# Reshaping a minibinder for the Schistosoma japonicum protein SJCHGC09766

The surface this binder covers on SJCHGC09766, an uncharacterized protein from Schistosoma japonicum, consists mostly of loops rich in phenylalanine, tryptophan and other nonpolar residues. Our 86-residue minibinder meets it mainly through helices 2 and 4.

Target sequence: LDCRKLNEDCSKTVFSPCCDPLSCALSTAFNGKCKACLAGGYFCWRSDECCSGTCSWLKCTNPLTDIINKLTD

Starting binder: SSEEKKRKLTPEEKAIVRERMRILREAHEGMKREVERNKGSKHAKEKMELLRELREVVKKEPETPLEEEEVMDRAISLVLRIFDLN

Backbone model:
Amino acid sequence: LDCRKLNEDCSKTVFSPCCDPLSCALSTAFNGKCKACLAGGYFCWRSDECCSGTCSWLKCTNPLTDIINKLTD
Amino acid sequence: SSEEKKRKLTPEEKAIVRERMRILREAHEGMKREVERNKGSKHAKEKMELLRELREVVKKEPETPLEEEEVMDRAISLVLRIFDLN
Repeated sequence: LDCRKLNEDCSKTVFSPCCDPLSCALSTAFNGKCKACLAGGYFCWRSDECCSGTCSWLKCTNPLTDIINKLTD
Repeated sequence: SSEEKKRKLTPEEKAIVRERMRILREAHEGMKREVERNKGSKHAKEKMELLRELREVVKKEPETPLEEEEVMDRAISLVLRIFDLN
């Protein structure tokens, strides 16, 4: 019943969820640490979990990758 | 605990799981279409094999936290494996 706090162990399942507005930054498929937002490359359910603000096909985008893509345009 | 994971999911938990299963199924279909559009790309065959396994996982309907954990662990493992092939 108790949600996980910042930097506590968490999962992306209904068991051991992070307290809002924290999101679980997975290090493995079944374990991670609660963070304020998820960096690029982390598994996400929703875009508001990502520091970039975008969750594309279950992965947070990386703002640096977006900048690089624009430079090579 | 182990016993907590064997109880039935609450209606609230079921709603969360149903939505997450929907998200997984949509992502599976999207990734499948992308790989099919690029059949000659690096690792396309390996990605399709992982996506076929993912399809079977997302068909499941877990009723307990233990079942949900098993389904999600497997699904997320497959997705992370696909990420590594890019």

All structures and binding outcomes here are computed, and none has been checked by experiment. Each mutant is built from and compared with the working design, the best binder so far.

## Lys5Met

Binder Lys5, in helix 1, rests against target Phe15.

Q: How does Lys5Met affect binding strength?

A: Predicted strength rises slightly, and this becomes the working design. Met5 has no lasting target contact, while binder Arg20 gains a hydrogen bond to the target's Thr13 backbone. The local contacts don't explain the improvement.

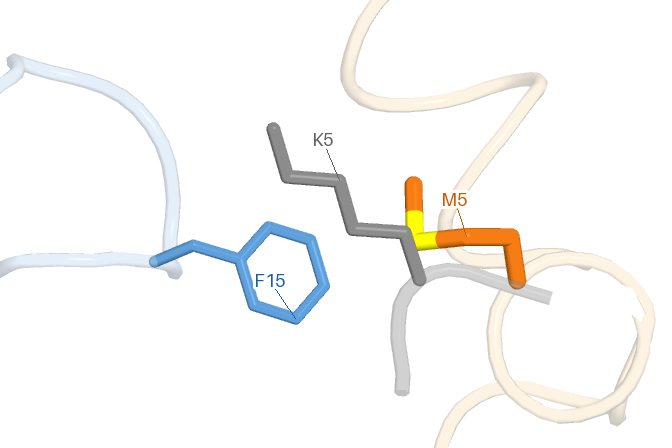
Lys5Met beside target Phe15, with the old side chain gray, the new one orange and the target blue. Dashes in these pictures mark polar contacts in a single prediction; only those that persist from model to model count as bonds in the text.

## Glu13Met + Arg20Phe + Gly30Trp

In helix 2, Glu13 grazes target Val14 and Phe15, and Gly30 grazes target Trp57. Binder Arg20 lies against target Trp45 and hydrogen-bonds to the Lys12 and Thr13 backbone.

Q: After these replacements, does binding go down?

A: Yes, predicted binding drops sharply, and no reliable pose emerges. Phenylalanine cannot make arginine's hydrogen bonds, though any of the replacements could be responsible.

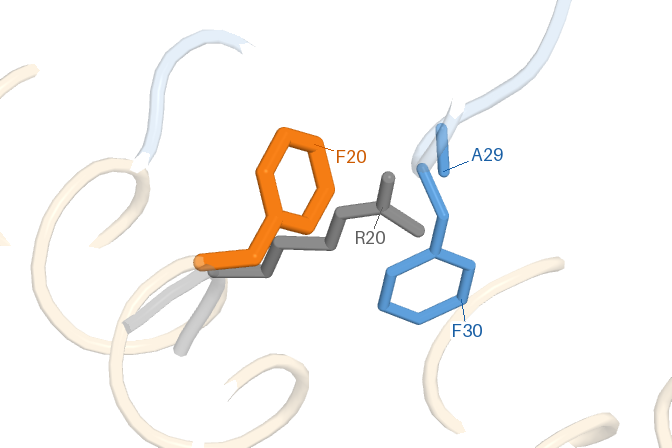
Arg20Phe with target Ala29 and Phe30, the old binder overlaid on the new pose.

## Pro65Gln + Glu68Tyr + Ile76Gln

In helix 4, Pro65 touches target Phe15, and Ile76 touches target Ala29 and Phe43. Binder Glu68 meets target Thr13 and Val14, hydrogen-bonding to the latter's backbone.

Q: Would this mutant be a stronger or weaker candidate?

A: Far weaker, by prediction, with no dependable placement on the target. Losing the glutamate's hydrogen bond and making position 76 polar may both contribute.

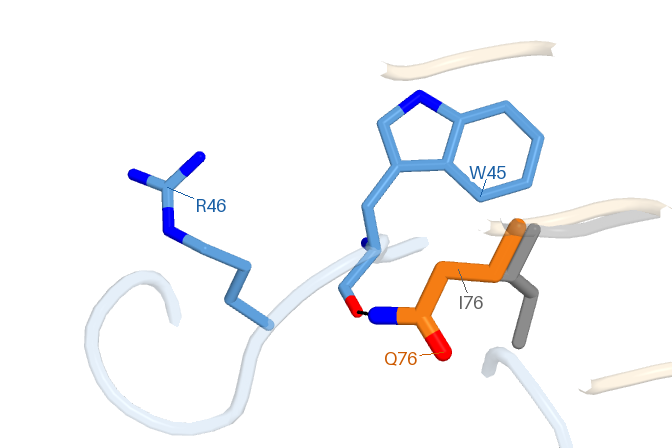
Ile76Gln with target Trp45 and Arg46, the old binder overlaid on the new pose.

## Leu24Ile + Val79Phe + Asn86Gln

Binder Leu24 contacts target Trp45, Val79 sits against target Phe43 and Leu58, and the terminal Asn86 brushes target Lys59.

Q: If we make these replacements, do we lose affinity?

A: Yes, predicted affinity falls. Ile24 and Phe79 keep the same partners, Gln86 has no steady one, and new contacts appear elsewhere. Phenylalanine may be too bulky here, but the contacts don't account for the loss.

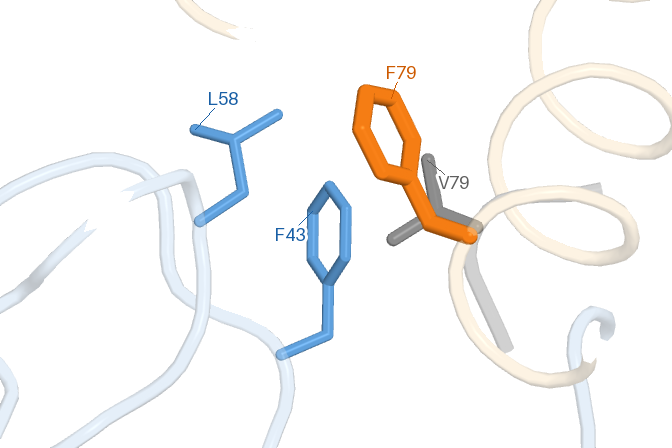
Val79Phe with target Phe43 and Leu58.

## Met5Lys + Pro65Tyr + Arg74Lys

Binder Pro65 touches target Phe15, while Met5 and helix 4's Arg74 have no regular target partner.

Q: Do these replacements compromise binding?

A: No, predicted binding improves, and this becomes the working design. Tyr65 contacts target Val14 and Phe15, and binder Glu4 and the restored Lys5 also meet that phenylalanine. Binder Ile76 adds target Lys12 and Leu26, while Arg20 loses its bond to target Thr13. The tyrosine ring plausibly covers the nonpolar loop better than proline, though its effect isn't isolated.

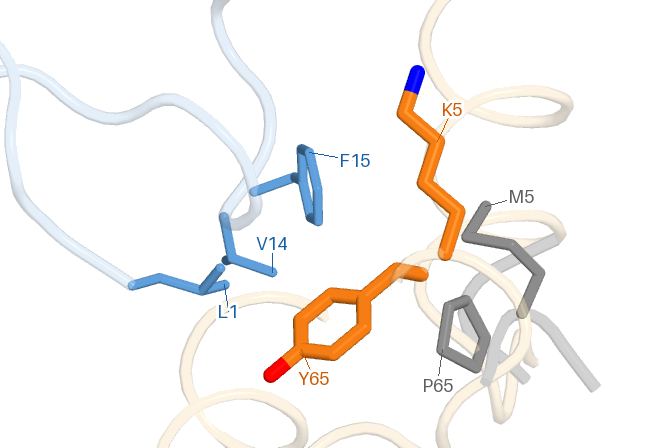
Pro65Tyr and Met5Lys with target Leu1, Val14 and Phe15.

## Ala27Val + Leu80Met + Phe83Asn

Helix 2's Ala27 touches target Leu58. In helix 4, Leu80 meets target Ala29, and Phe83 covers target Leu58 and Lys59.

Q: What is the impact on binding strength?

A: Predicted strength is about the same, so the working design stays. Val27 adds target Trp57, and Met80 switches to target Phe43 and Lys59. Asn83 keeps target Lys59 and hydrogen-bonds to the Trp57 backbone. Binder Ile76 and Val79 lose some packing, so gains and losses may cancel.

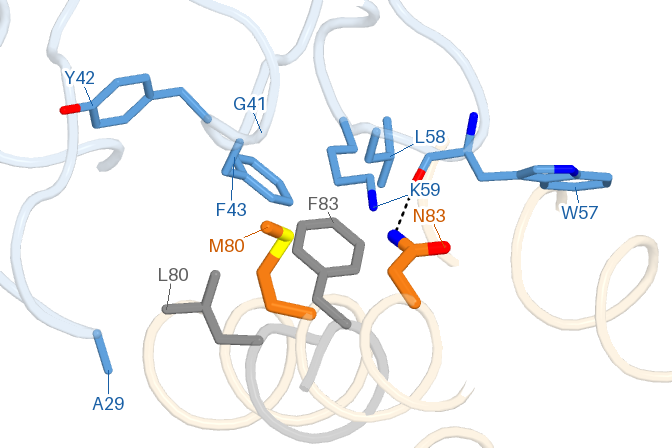
Leu80Met and Phe83Asn with target Ala29, Phe43, Trp57, Leu58 and Lys59.

## Ile23Met + Ile76Asp + Phe83Glu

Binder Ile23 touches target Trp45, and Phe83 covers target Leu58 and Lys59. Binder Ile76 nestles among target Lys12, Leu26, Ala29 and Phe43.

Q: Does binding go down after these changes?

A: Yes, modelled binding falls steeply, and the pose shifts. Met23 keeps its partner, Glu83 disengages, and Asp76 forms salt bridges with target Lys12 and Lys59. Those charge pairs probably cannot repay the lost nonpolar packing.

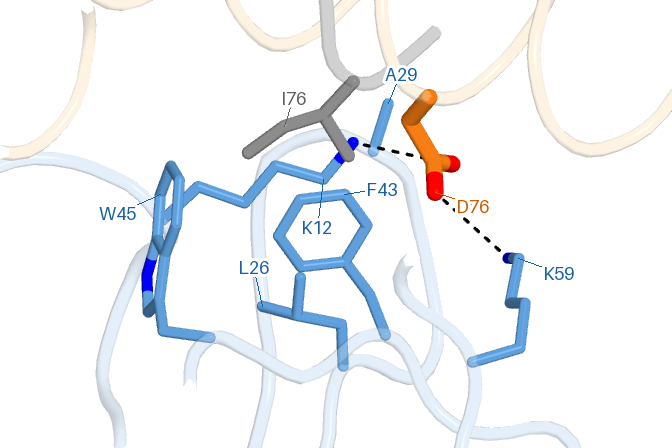
Ile76Asp with target Lys12, Leu26, Ala29, Phe43 and Lys59.

## Arg20His + Gly30Asp + Ile76Arg

Binder Arg20 bonds to the target's Lys12 backbone and leans on its Trp45. Binder Gly30 skims target Trp57, and Ile76 fills the patch around target Ala29 and Phe43.

Q: Is this a stronger or weaker candidate?

A: Much weaker, the prediction says. His20 keeps the tryptophan contact without the hydrogen bond, and Asp30 remains peripheral. Arg76 retains only target Leu26 and Phe43, while binder Val79, Leu80 and Phe83 lose contacts. A long, charged side chain may unsettle helix 4, compounding the missing bond.

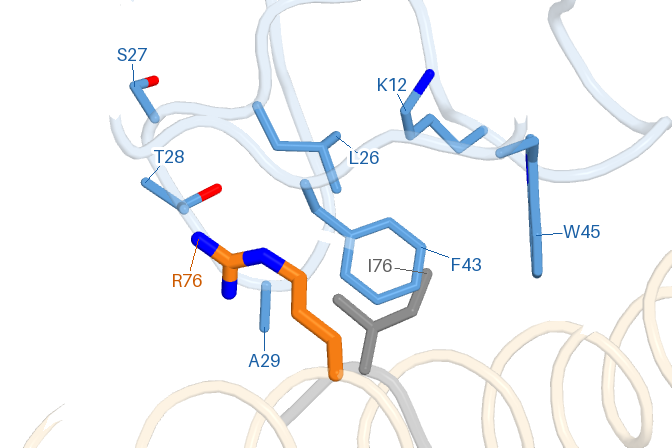
Ile76Arg with target Lys12, Leu26, Ala29 and Phe43.

## Arg20Trp + Asp73Phe + Ile76Lys

Binder Asp73 touches target Phe30, a helical turn from where Ile76 meets the nonpolar patch. Binder Arg20 engages target Lys12 and Trp45.

Q: Do we lose affinity with this set?

A: Yes, computed affinity falls a long way. Trp20 spreads over target Thr13, Val14 and Trp45, and Phe73 over target Ala29 and Phe30. Lys76 hydrogen-bonds to the target backbone at Ser11 and Ala29. Burying lysine's charge and losing arginine's bond may outweigh these additions.

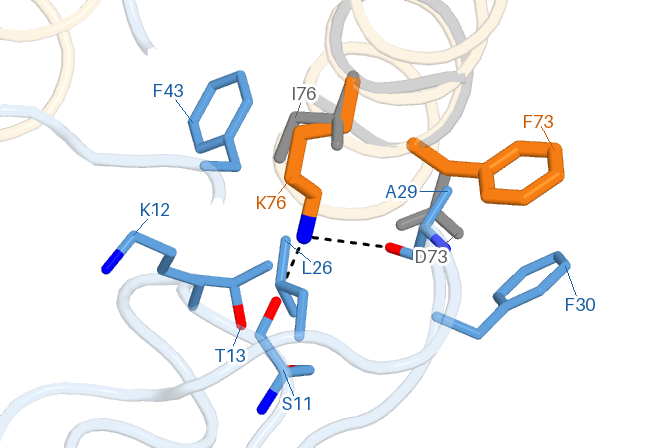
Ile76Lys and Asp73Phe with target Ser11, Leu26, Ala29, Phe30 and Phe43.

## Arg20Tyr + Gly30Met + Met31Val

Along helix 2, Arg20 holds target Lys12 and Trp45. Binder Met31 rests on target Trp57, which binder Gly30 only brushes.

Q: Does this combination compromise binding?

A: Yes, severely in the prediction, leaving no trustworthy pose to inspect. Every mutant lacking Arg20 has fared badly, which suggests it matters, although it never changes alone.

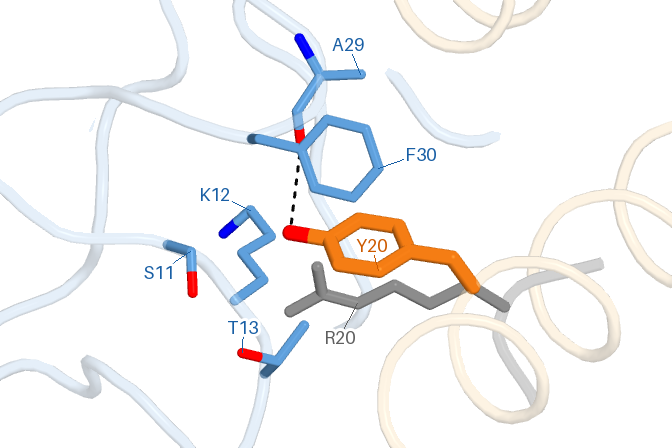
Arg20Tyr with target Ser11, Lys12, Thr13, Ala29 and Phe30, the old binder overlaid on the new pose.

## Phe83Asn

The ring of binder Phe83 lies across target Leu58 and Lys59.

Q: What does Phe83Asn alone do to binding strength?

A: Predicted strength decreases. Asn83 bonds to the target's Trp57 backbone but gives up its Leu58, and binder Leu80 loses target Ala29. The hydrogen bond seems worth less than the ring's packing. This also suggests that Ala27Val + Leu80Met offset the same replacement earlier.

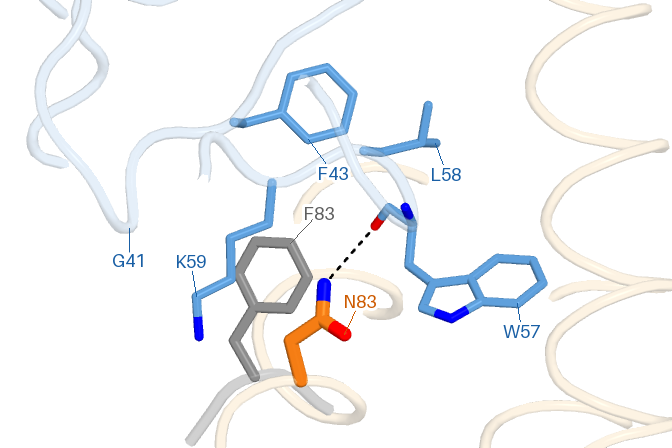
Phe83Asn with target Phe43, Trp57, Leu58 and Lys59.

## Gly30Trp + Arg33Ile + Glu68Tyr

Binder Gly30 scarcely reaches target Trp57, and Arg33 has no steady partner. Binder Glu68 touches target Thr13 and bonds to the Val14 backbone.

Q: With these replacements, does binding go down?

A: Yes, predicted binding is far poorer. Trp30 meets target Trp57, Ile33 stays uninvolved, and Tyr68 contacts target Thr13 and Phe15 without the backbone bond. Binder Glu4, Lys5 and Val17 lose their hold on that loop, so disruption there is a plausible cause.

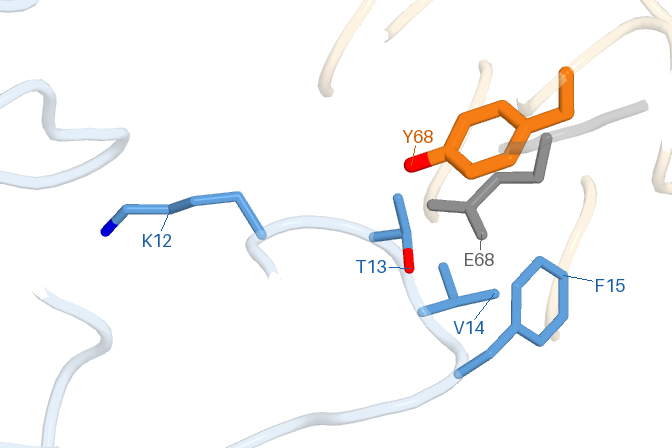
Glu68Tyr with target Lys12, Thr13, Val14 and Phe15.

## Ala27Val + Met72Ala + Leu80Met

Helix 4's Met72 spans target Thr13 and Trp45. Binder Ala27 and Leu80 touch target Leu58 and Ala29, respectively.

Q: Would this mutant bind more strongly or more weakly?

A: Neither, as it is predicted to be roughly equivalent, and it isn't carried forward. Val27 keeps its partner, Met80 reaches target Leu26, Thr28 and Ala29, and Ala72 merely grazes target Thr13. Broader packing at position 80 may balance the loss at 72.

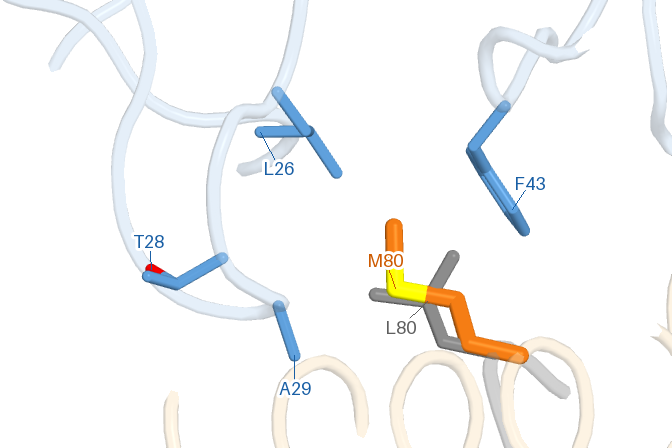
Leu80Met with target Leu26, Thr28, Ala29 and Phe43.

## Glu12Arg + Ala27Val + Leu80Met

Binder Glu12, in helix 2, has no lasting target contact. Ala27 again starts against target Leu58, and Leu80 against target Ala29.

Q: If we make these changes, do we lose affinity?

A: No, predicted affinity rises slightly, and this becomes the working design. Arg12 stays off the interface, Val27 keeps target Leu58, and Met80 touches target Thr28 and Ala29, though some packing elsewhere is lost. A modest benefit from the Val27 and Met80 pair fits its earlier appearances, but Arg12 may contribute too.

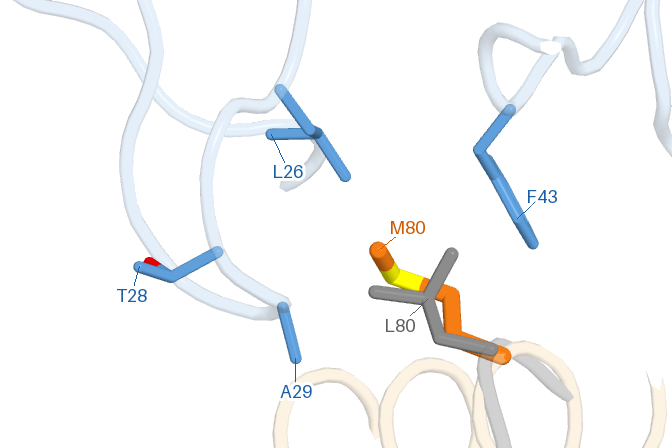
Leu80Met beside target Leu26, Thr28, Ala29 and Phe43.

## Ser1Leu + Glu4Ile + Lys5Phe

At the binder's N-terminus, Glu4 and Lys5 lie against target Phe15, which binder Ser1 touches lightly.

Q: Do these replacements compromise binding relative to the working design?

A: Yes, predicted binding weakens. Ile4 and Phe5 still contact target Phe15, Ile4 adds the target's Leu1, and the binder's new Leu1 finds no steady partner. The contacts offer no clear explanation.

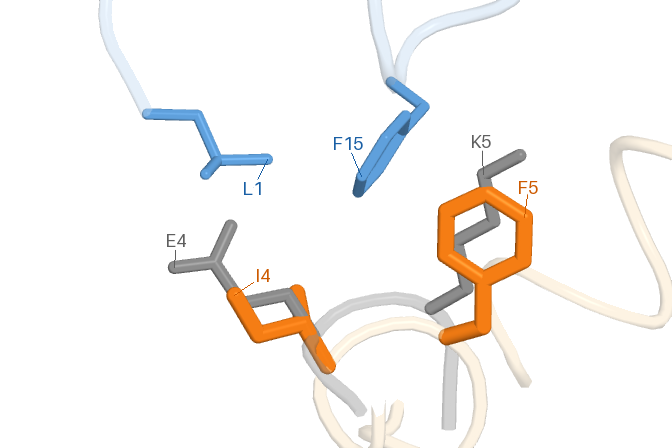
Glu4Ile and Lys5Phe with target Leu1 and Phe15.

## What this target wants from a binder

The best design carries Glu12Arg + Ala27Val + Pro65Tyr + Arg74Lys + Leu80Met. It is predicted to bind far better than the start, with a confidently modelled interface.

Final binder: SSEEKKRKLTPREKAIVRERMRILREVHEGMKREVERNKGSKHAKEKMELLRELREVVKKEPETYLEEEEVMDKAISLVMRIFDLN

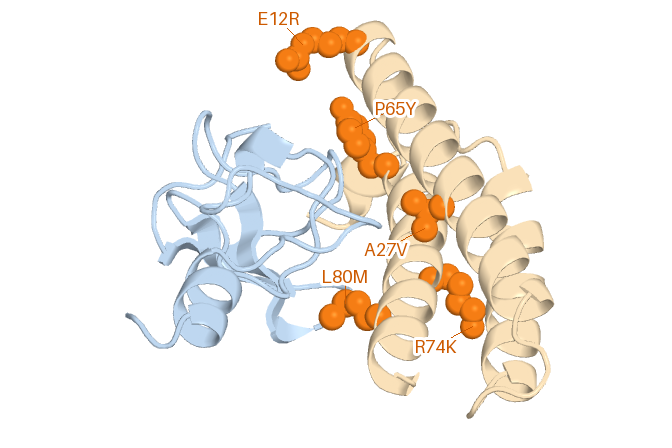
The final complex, with the target pale blue, the binder pale orange and side chains that differ from the start as orange spheres.

The predictions favor a nonpolar binder face: Ile76 against target Ala29 and Phe43, a compact Val79 against target Phe43 and Leu58, and an aromatic Phe83 over target Leu58 and Lys59. Binder Leu24 and Met72 cover target Trp45, while Met31 covers target Trp57. Tyrosine at binder position 65, valine at 27 and methionine at 80 also look useful, although each arrives with other replacements.

They also favor keeping binder Arg20 and Glu68, which hydrogen-bond to the target backbone at Lys12 and Val14. Avoid exchanging these for rings, or placing polar or charged side chains at position 76, since every combination that does so is predicted to be far worse. Extra contacts, even salt bridges, do not by themselves make a better predicted binder.